A phenylalanine on a loop of our target, a HIRAN domain-containing protein, is the landmark of the site we are looking at. Beside it lies a proline, and further along come a helical tyrosine and several charged side chains. Facing them is a helical minibinder of 87 residues. The structures are models, and every effect on binding comes from a calculation on the interface, with no experiment behind it.

Here is the target: MIRRDFIKNIASLLGLGALPVAVQAREAATRRHLIQQCPLAGFQYHEGEALWSQMSAGNRLELIREPANPFDANAIRIDWNGHKLGYIPRIQNQAAARLLDEGTRLEARIGRLETHSNPWNRMEVEVWLVV

And here is the starting binder: MTEEELERAREEAAFEFMMKEFREADKYLSRRLKEGAISMEEYEKRMKMLFRDMEDLYEQSFGGDPAVLEEFRRKVEEEIRKVRREQ

Predicted starting complex, target first:
């Protein structure tokens, strides 16, 4: 339960770990807040072109942390239905990588798809905070 | 572990990452070529662009040891020639 875990974590950070977290918050309706929109890096090297007709704006994307990436410890891979599409750009991945590493629930979606000769202009990725 | 051992391990990891990215892209692009979805010219262009992107990343991260990049280049060129012969 996100709200329950949040209360426990805050109490621990403030030295209030003895506070009862037994106040059970009812599961509220899940909320989603758009926190980032960015292009997809590396689209031209992965399966997105072959999968183009199957993808639509609003489709869910998978955010996969690659902390062992030797070129970028903040690397976040983007998959669609288990197929690699590319990465969140290096210059835009730091906040999302930290949030993911801290256990924050993030979801990604296809924001915009456009036929374009420049692969950087083919897919917009949306990153959503889920609370 | 010494600083030299750590640097060698980082460079080995970088080479393995470059090879993994290359093999994944080659598997995908060669399949597209066999399906007739891209031309041989387009296959070669994308593989060479991948090499250039990996070269740039490697140089930015490790100062560009010529021996590592030369071995990577050789493997890329060898695979392109093999694909060309088999089409």

That phenylalanine is the target's F71, and the binder surrounds it with A14, F17 and M18 from helix 1, L57 and Y58 from helix 2, and the loop that follows. The target's Y45 meets the binder's M49, L50 and D53. Salt bridges join binder E21 and E24 to target K84, and binder R46 to target E49. Each trial mutates the best design so far, which we call the parent sequence.

We begin with F17Y/S61Q, which is predicted to diminish binding. Y17 keeps the phenylalanine's contacts with target N69, P70 and F71 and adds hydrogen bonds to E66, N69 and Y87. In the binder's loop, Q61 still touches F71, but F62 no longer does. The new bonds may not repay the cost of stripping water from a hydroxyl, though either mutation could be responsible. We keep neither.

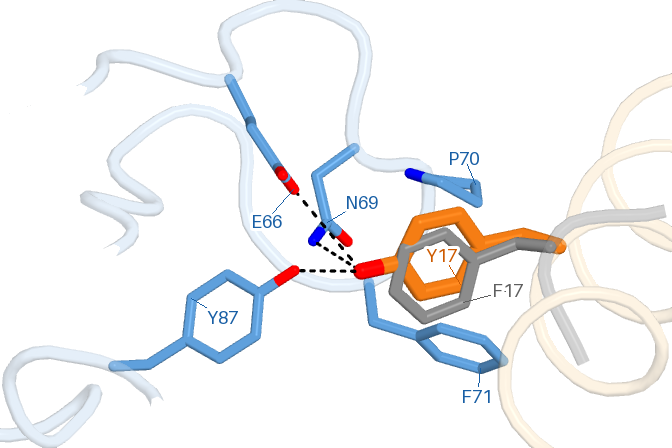
F17Y is shown with the old side chain in gray, the new one in orange, and target E66, N69, P70, F71 and Y87 in blue. The close-ups each come from a single predicted structure, whose polar contacts are dashed; a bond that most other predictions lack is treated as absent in the text.

With E24Q/L57V, predicted affinity falls. Neutral Q24 gives up the salt bridge to target K84, while V57, shorter than leucine, still reaches F71. The lost charge or a looser fit could explain this, and the parent sequence stands.

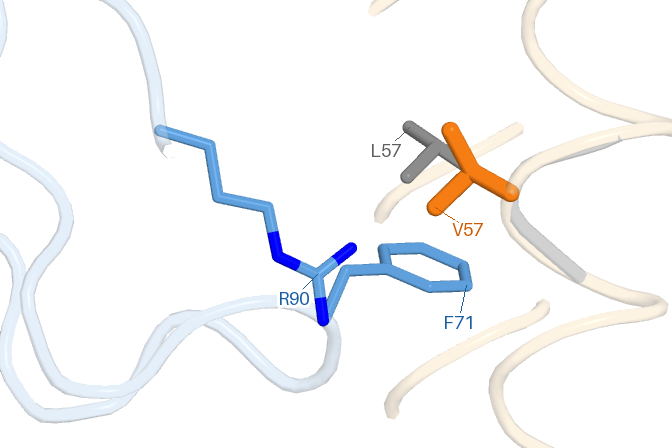
L57V appears beside target F71 and R90.

Next, A14K is predicted to boost binding. Lysine lies against target P70 and F71, as alanine does, but its long stem may cover them more fully. Elsewhere, binder A13 gains contact with P70 and Q60 hydrogen-bonds to target R90, although F62 leaves F71. K14 enters the parent sequence.

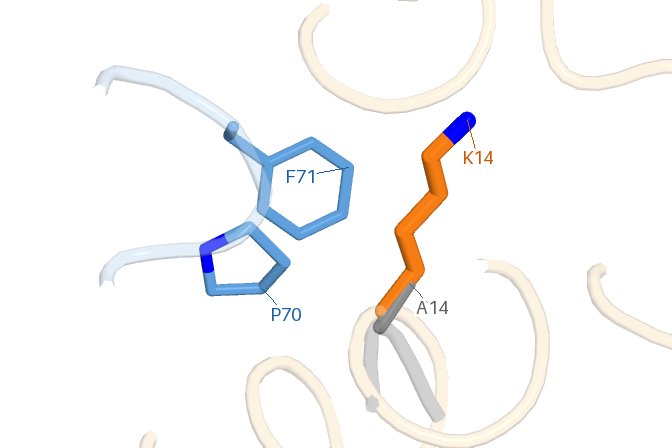
A14K is drawn with target P70 and F71.

E24Q/R46A is expected to hurt badly. Q24 holds target K84 by a hydrogen bond in place of a salt bridge. On helix 2, alanine loses the arginine's bridge to target E49 and only grazes Y45, and binder K14 also slips off P70. Removing two charge pairs together is a plausible cause, and both mutations are dropped.

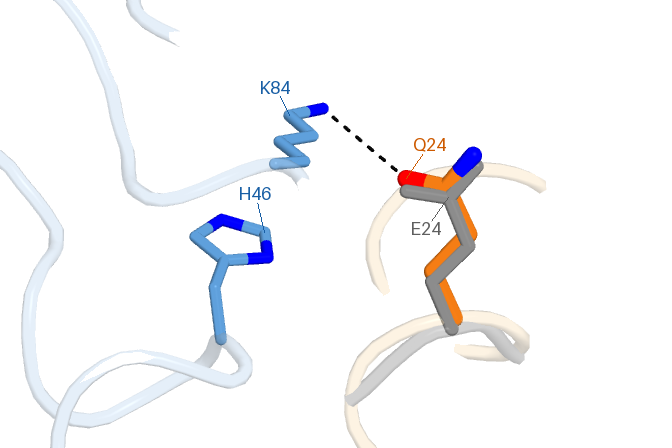
E24Q is seen with target H46 and K84.

L57M leaves predicted affinity about where it is. Leucine touches target F71 and R90, whereas methionine here touches only F71. Either hydrophobic side chain seems adequate beside the ring, and the parent sequence stays as it is.

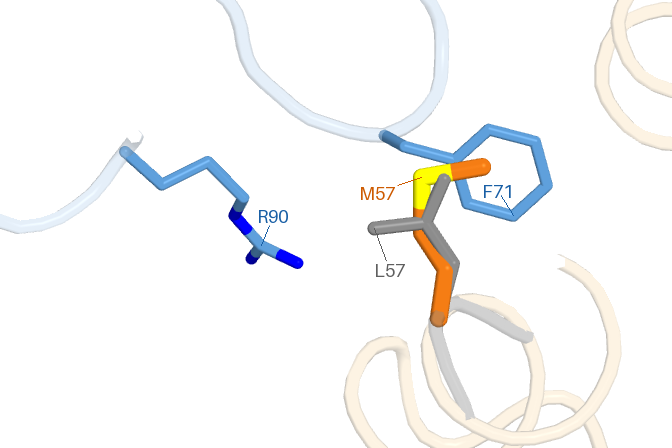
L57M is shown near target F71 and R90.

Now take Y28F/M54Y, where predicted affinity rises. Without its hydroxyl, the ring at 28 stays against target H46, E47 and A50 and trades Y45 for E49. On helix 2, Y54 reaches F71, where methionine has no lasting target contact. Binder R32 also meets E49, while A13 and S61 lose their contacts. Another aromatic ring beside F71 is an attractive explanation, but we cannot divide the credit. Both mutations carry forward.

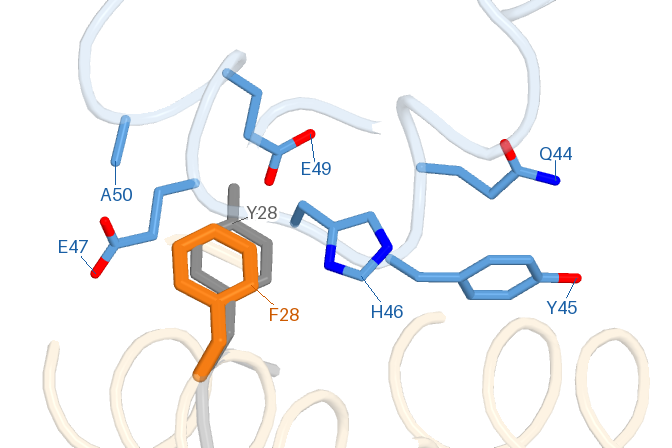
Y28F appears with target Q44, Y45, H46, E47, E49 and A50.

The binder mutation M49E is expected to make little difference. Glutamate preserves the packing and backbone hydrogen bond with target Y45 and adds a hydrogen bond to Q44. Perhaps partly burying a charge cancels that gain. Methionine stays.

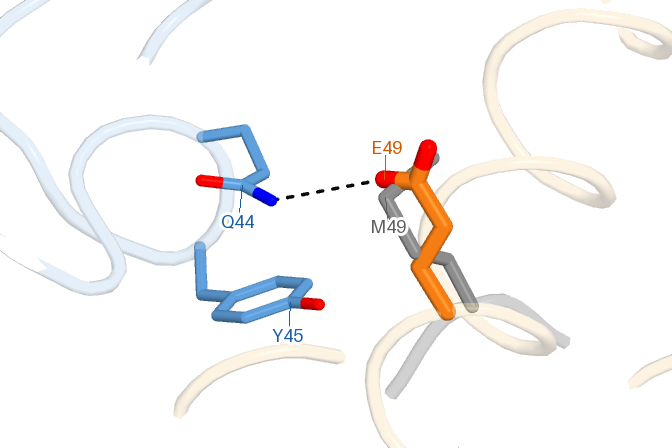
M49E is drawn beside target Q44 and Y45.

For E59R, predicted binding is essentially unchanged. Neither side chain at this helix 2 position makes a stable contact with the target, which probably explains why even a charge reversal passes unnoticed. We retain E59.

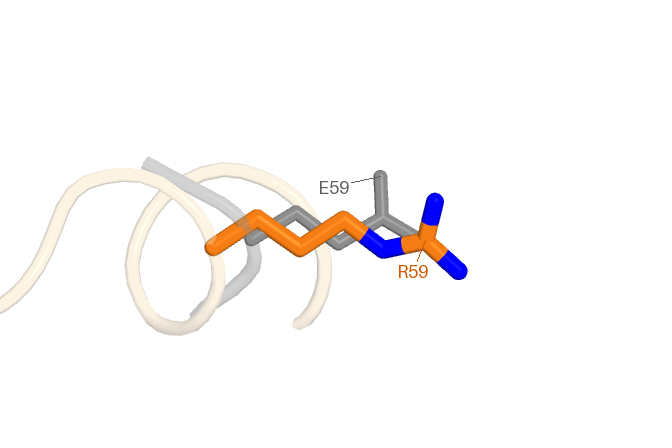
E59R is shown with no target residue near enough to draw.

E21A/R31E is predicted to diminish binding greatly. In the parent sequence, these helix 1 residues form salt bridges, E21 with target K84 and R31 with target E47. The variant cannot be placed reliably, so we have no new contacts to read. Chemistry suggests that one attraction disappears and the other turns into repulsion. The pair is discarded.

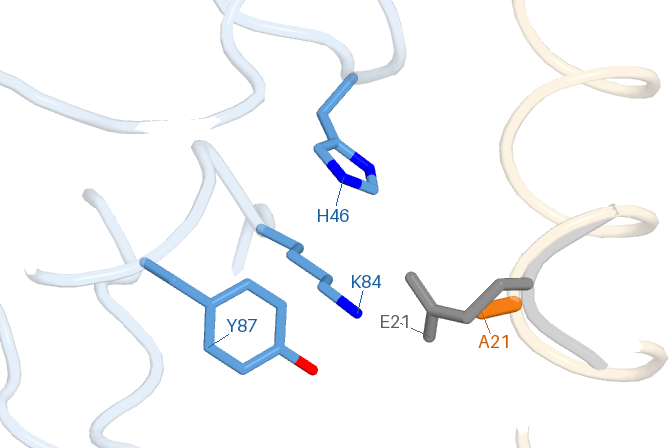
E21A, with the variant laid onto the earlier design's pose, appears with target H46, K84 and Y87.

With F17M/E21D, predicted affinity falls steeply, and the binder's position is again uncertain. Methionine removes the ring that rests on target N69, P70 and F71, while aspartate keeps its charge but has less reach toward K84. Shape, length or both may matter, and the parent sequence is unchanged.

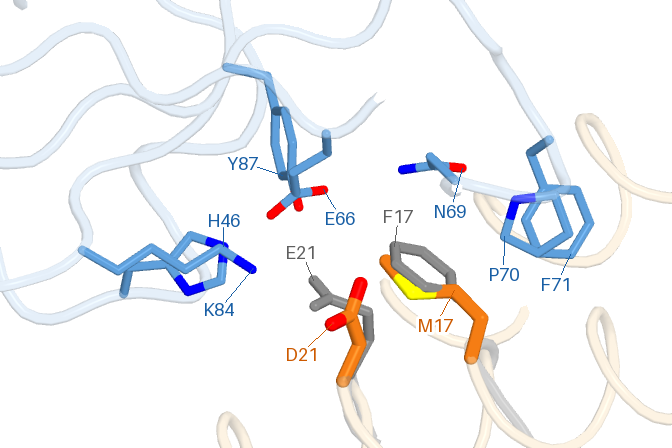
F17M and E21D are shown among target H46, E66, N69, P70, F71, K84 and Y87.

L6E/L57M is expected to help. Position 6, early in helix 1, has no steady hold on the target before or after. M57 touches target F71 and R90 just as leucine does, and binder F28 gains contact with Y45. Since L57M alone is neutral in an earlier background, the benefit may involve E6 or the newer neighbor Y54, but the contacts do not settle it. This becomes the parent sequence.

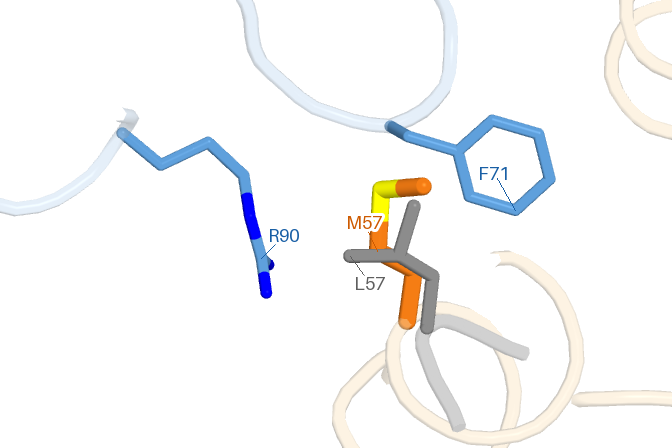
L57M is drawn alongside target F71 and R90.

Predicted affinity falls with F17Y/L29V. Y17 adds hydrogen bonds to target N69 and Y87, and position 29 merely brushes Q44 either way. Meanwhile, binder F28 loses Y45, R31 loses its bridge to E47, and R32 loses A50. Tyrosine at 17 has now accompanied two setbacks, though never alone, so extra hydrogen bonds are no guarantee of progress. We set both mutations aside.

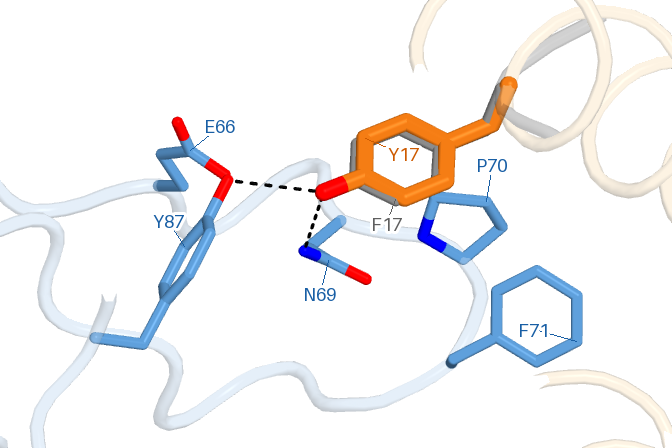
F17Y appears with target E66, N69, P70, F71 and Y87.

F28L/R46S is expected to hurt severely. Leucine retains target H46 and E47 but misses Y45. Serine loses both the arginine's salt bridge to target E49 and its hydrogen bond to the Q44 backbone. The bridges from binder R31 and R32 also vanish, as does the contact of K14 with P70. Both trials that remove R46 fare very poorly, which suggests an anchoring role without isolating it. F28 and R46 stay.

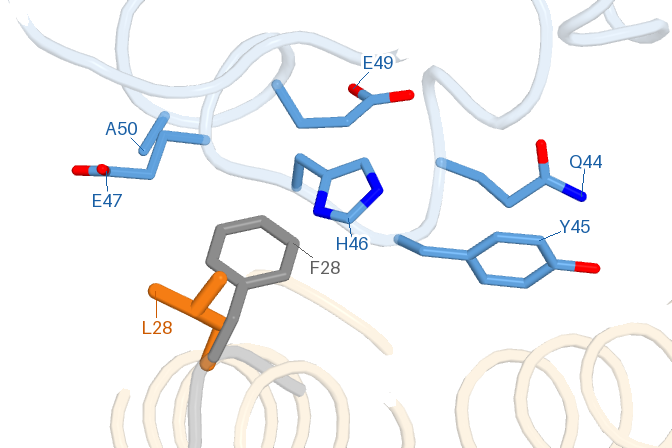
F28L is seen with target Q44, Y45, H46, E47, E49 and A50.

K14A/Q60T is predicted to diminish binding. Alanine still touches target P70 and F71, but the shorter T60 on helix 2 loses the hydrogen bond to R90. Binder F28 also lets go of Y45, and R31 of E47. This agrees with the earlier gain from lysine, although threonine may share the blame, and we keep K14 and Q60.

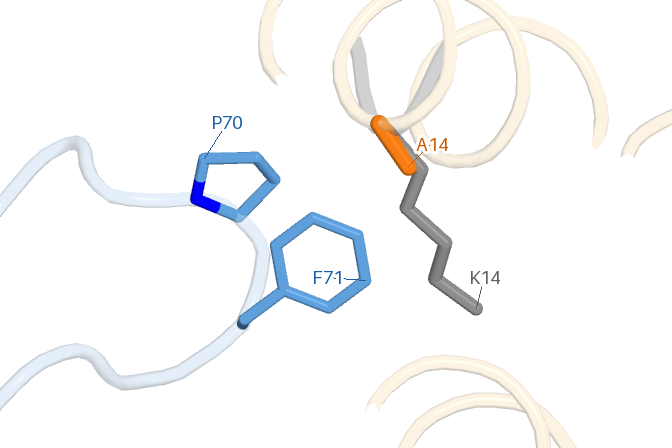
K14A is shown beside target P70 and F71.

For F17L/Y58V, predicted affinity falls sharply, and no trustworthy arrangement of the complex emerges. In the parent sequence both rings lie against target F71, with F17 also covering N69 and P70. Smaller aliphatic side chains probably leave that loop poorly enclosed. Neither mutation is adopted.

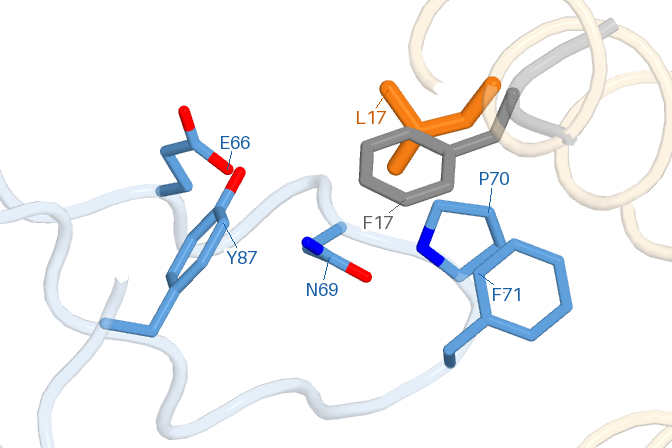
F17L is drawn with target E66, N69, P70, F71 and Y87.

A25D is expected to hurt a great deal. This helix 1 alanine scarcely meets target Y45, yet with aspartate the binder has no dependable placement. A likely reading is that the space cannot accept a larger, charged group, so even a residue with little contact can be tightly constrained. Alanine remains.

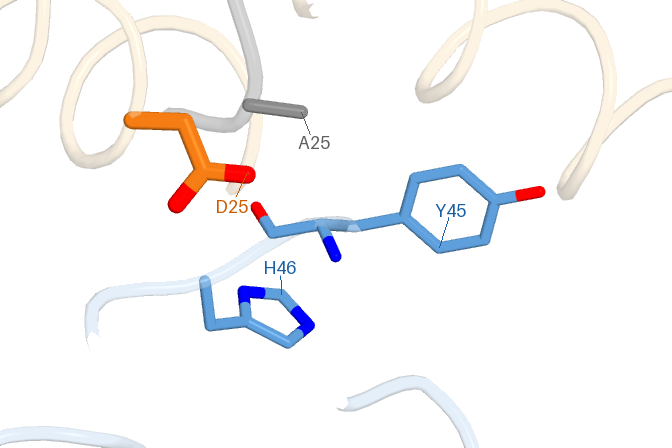
A25D appears next to target Y45 and H46.

The best design overall therefore carries L6E/A14K/Y28F/M54Y/L57M. Its interface is modelled with confidence, and it is predicted to bind far better than the starting binder.

Here is its sequence: MTEEEEERAREEAKFEFMMKEFREADKFLSRRLKEGAISMEEYEKRMKMLFRDYEDMYEQSFGGDPAVLEEFRRKVEEEIRKVRREQ

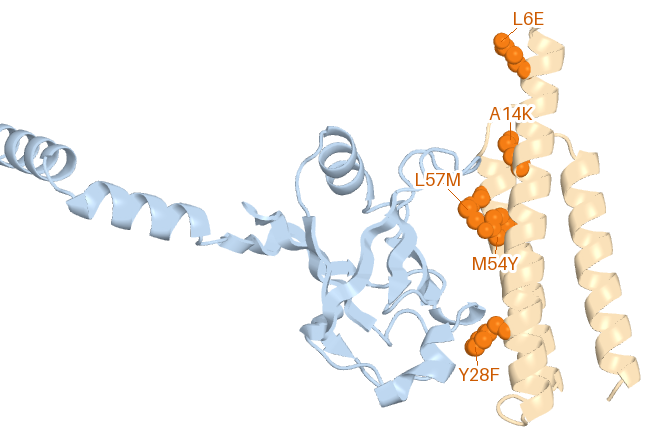
The whole final complex is shown with the target in pale blue, the binder in pale orange, and side chains that differ from the start as orange spheres.

So what does this target want from a binder? Around its P70 and F71, the predictions favor a hydrophobic enclosure rich in rings: binder F17, Y54 and Y58, supported by M18, a long side chain such as lysine at 14, and methionine or leucine at 57. Around target Y45, they favor an aromatic ring at 28, packing from 49 and 50, a hydrogen bond from D53, and a small, uncharged residue at 25.

They also favor polar partners with enough reach: binder E21 for target K84, R31 for E47, R32 and R46 for E49, and Q60 for R90. They argue against aspartate at 25 and, on the evidence of paired mutations, against shortening or reversing those partners, trading interface rings for aliphatic side chains, or adding a hydroxyl at 17.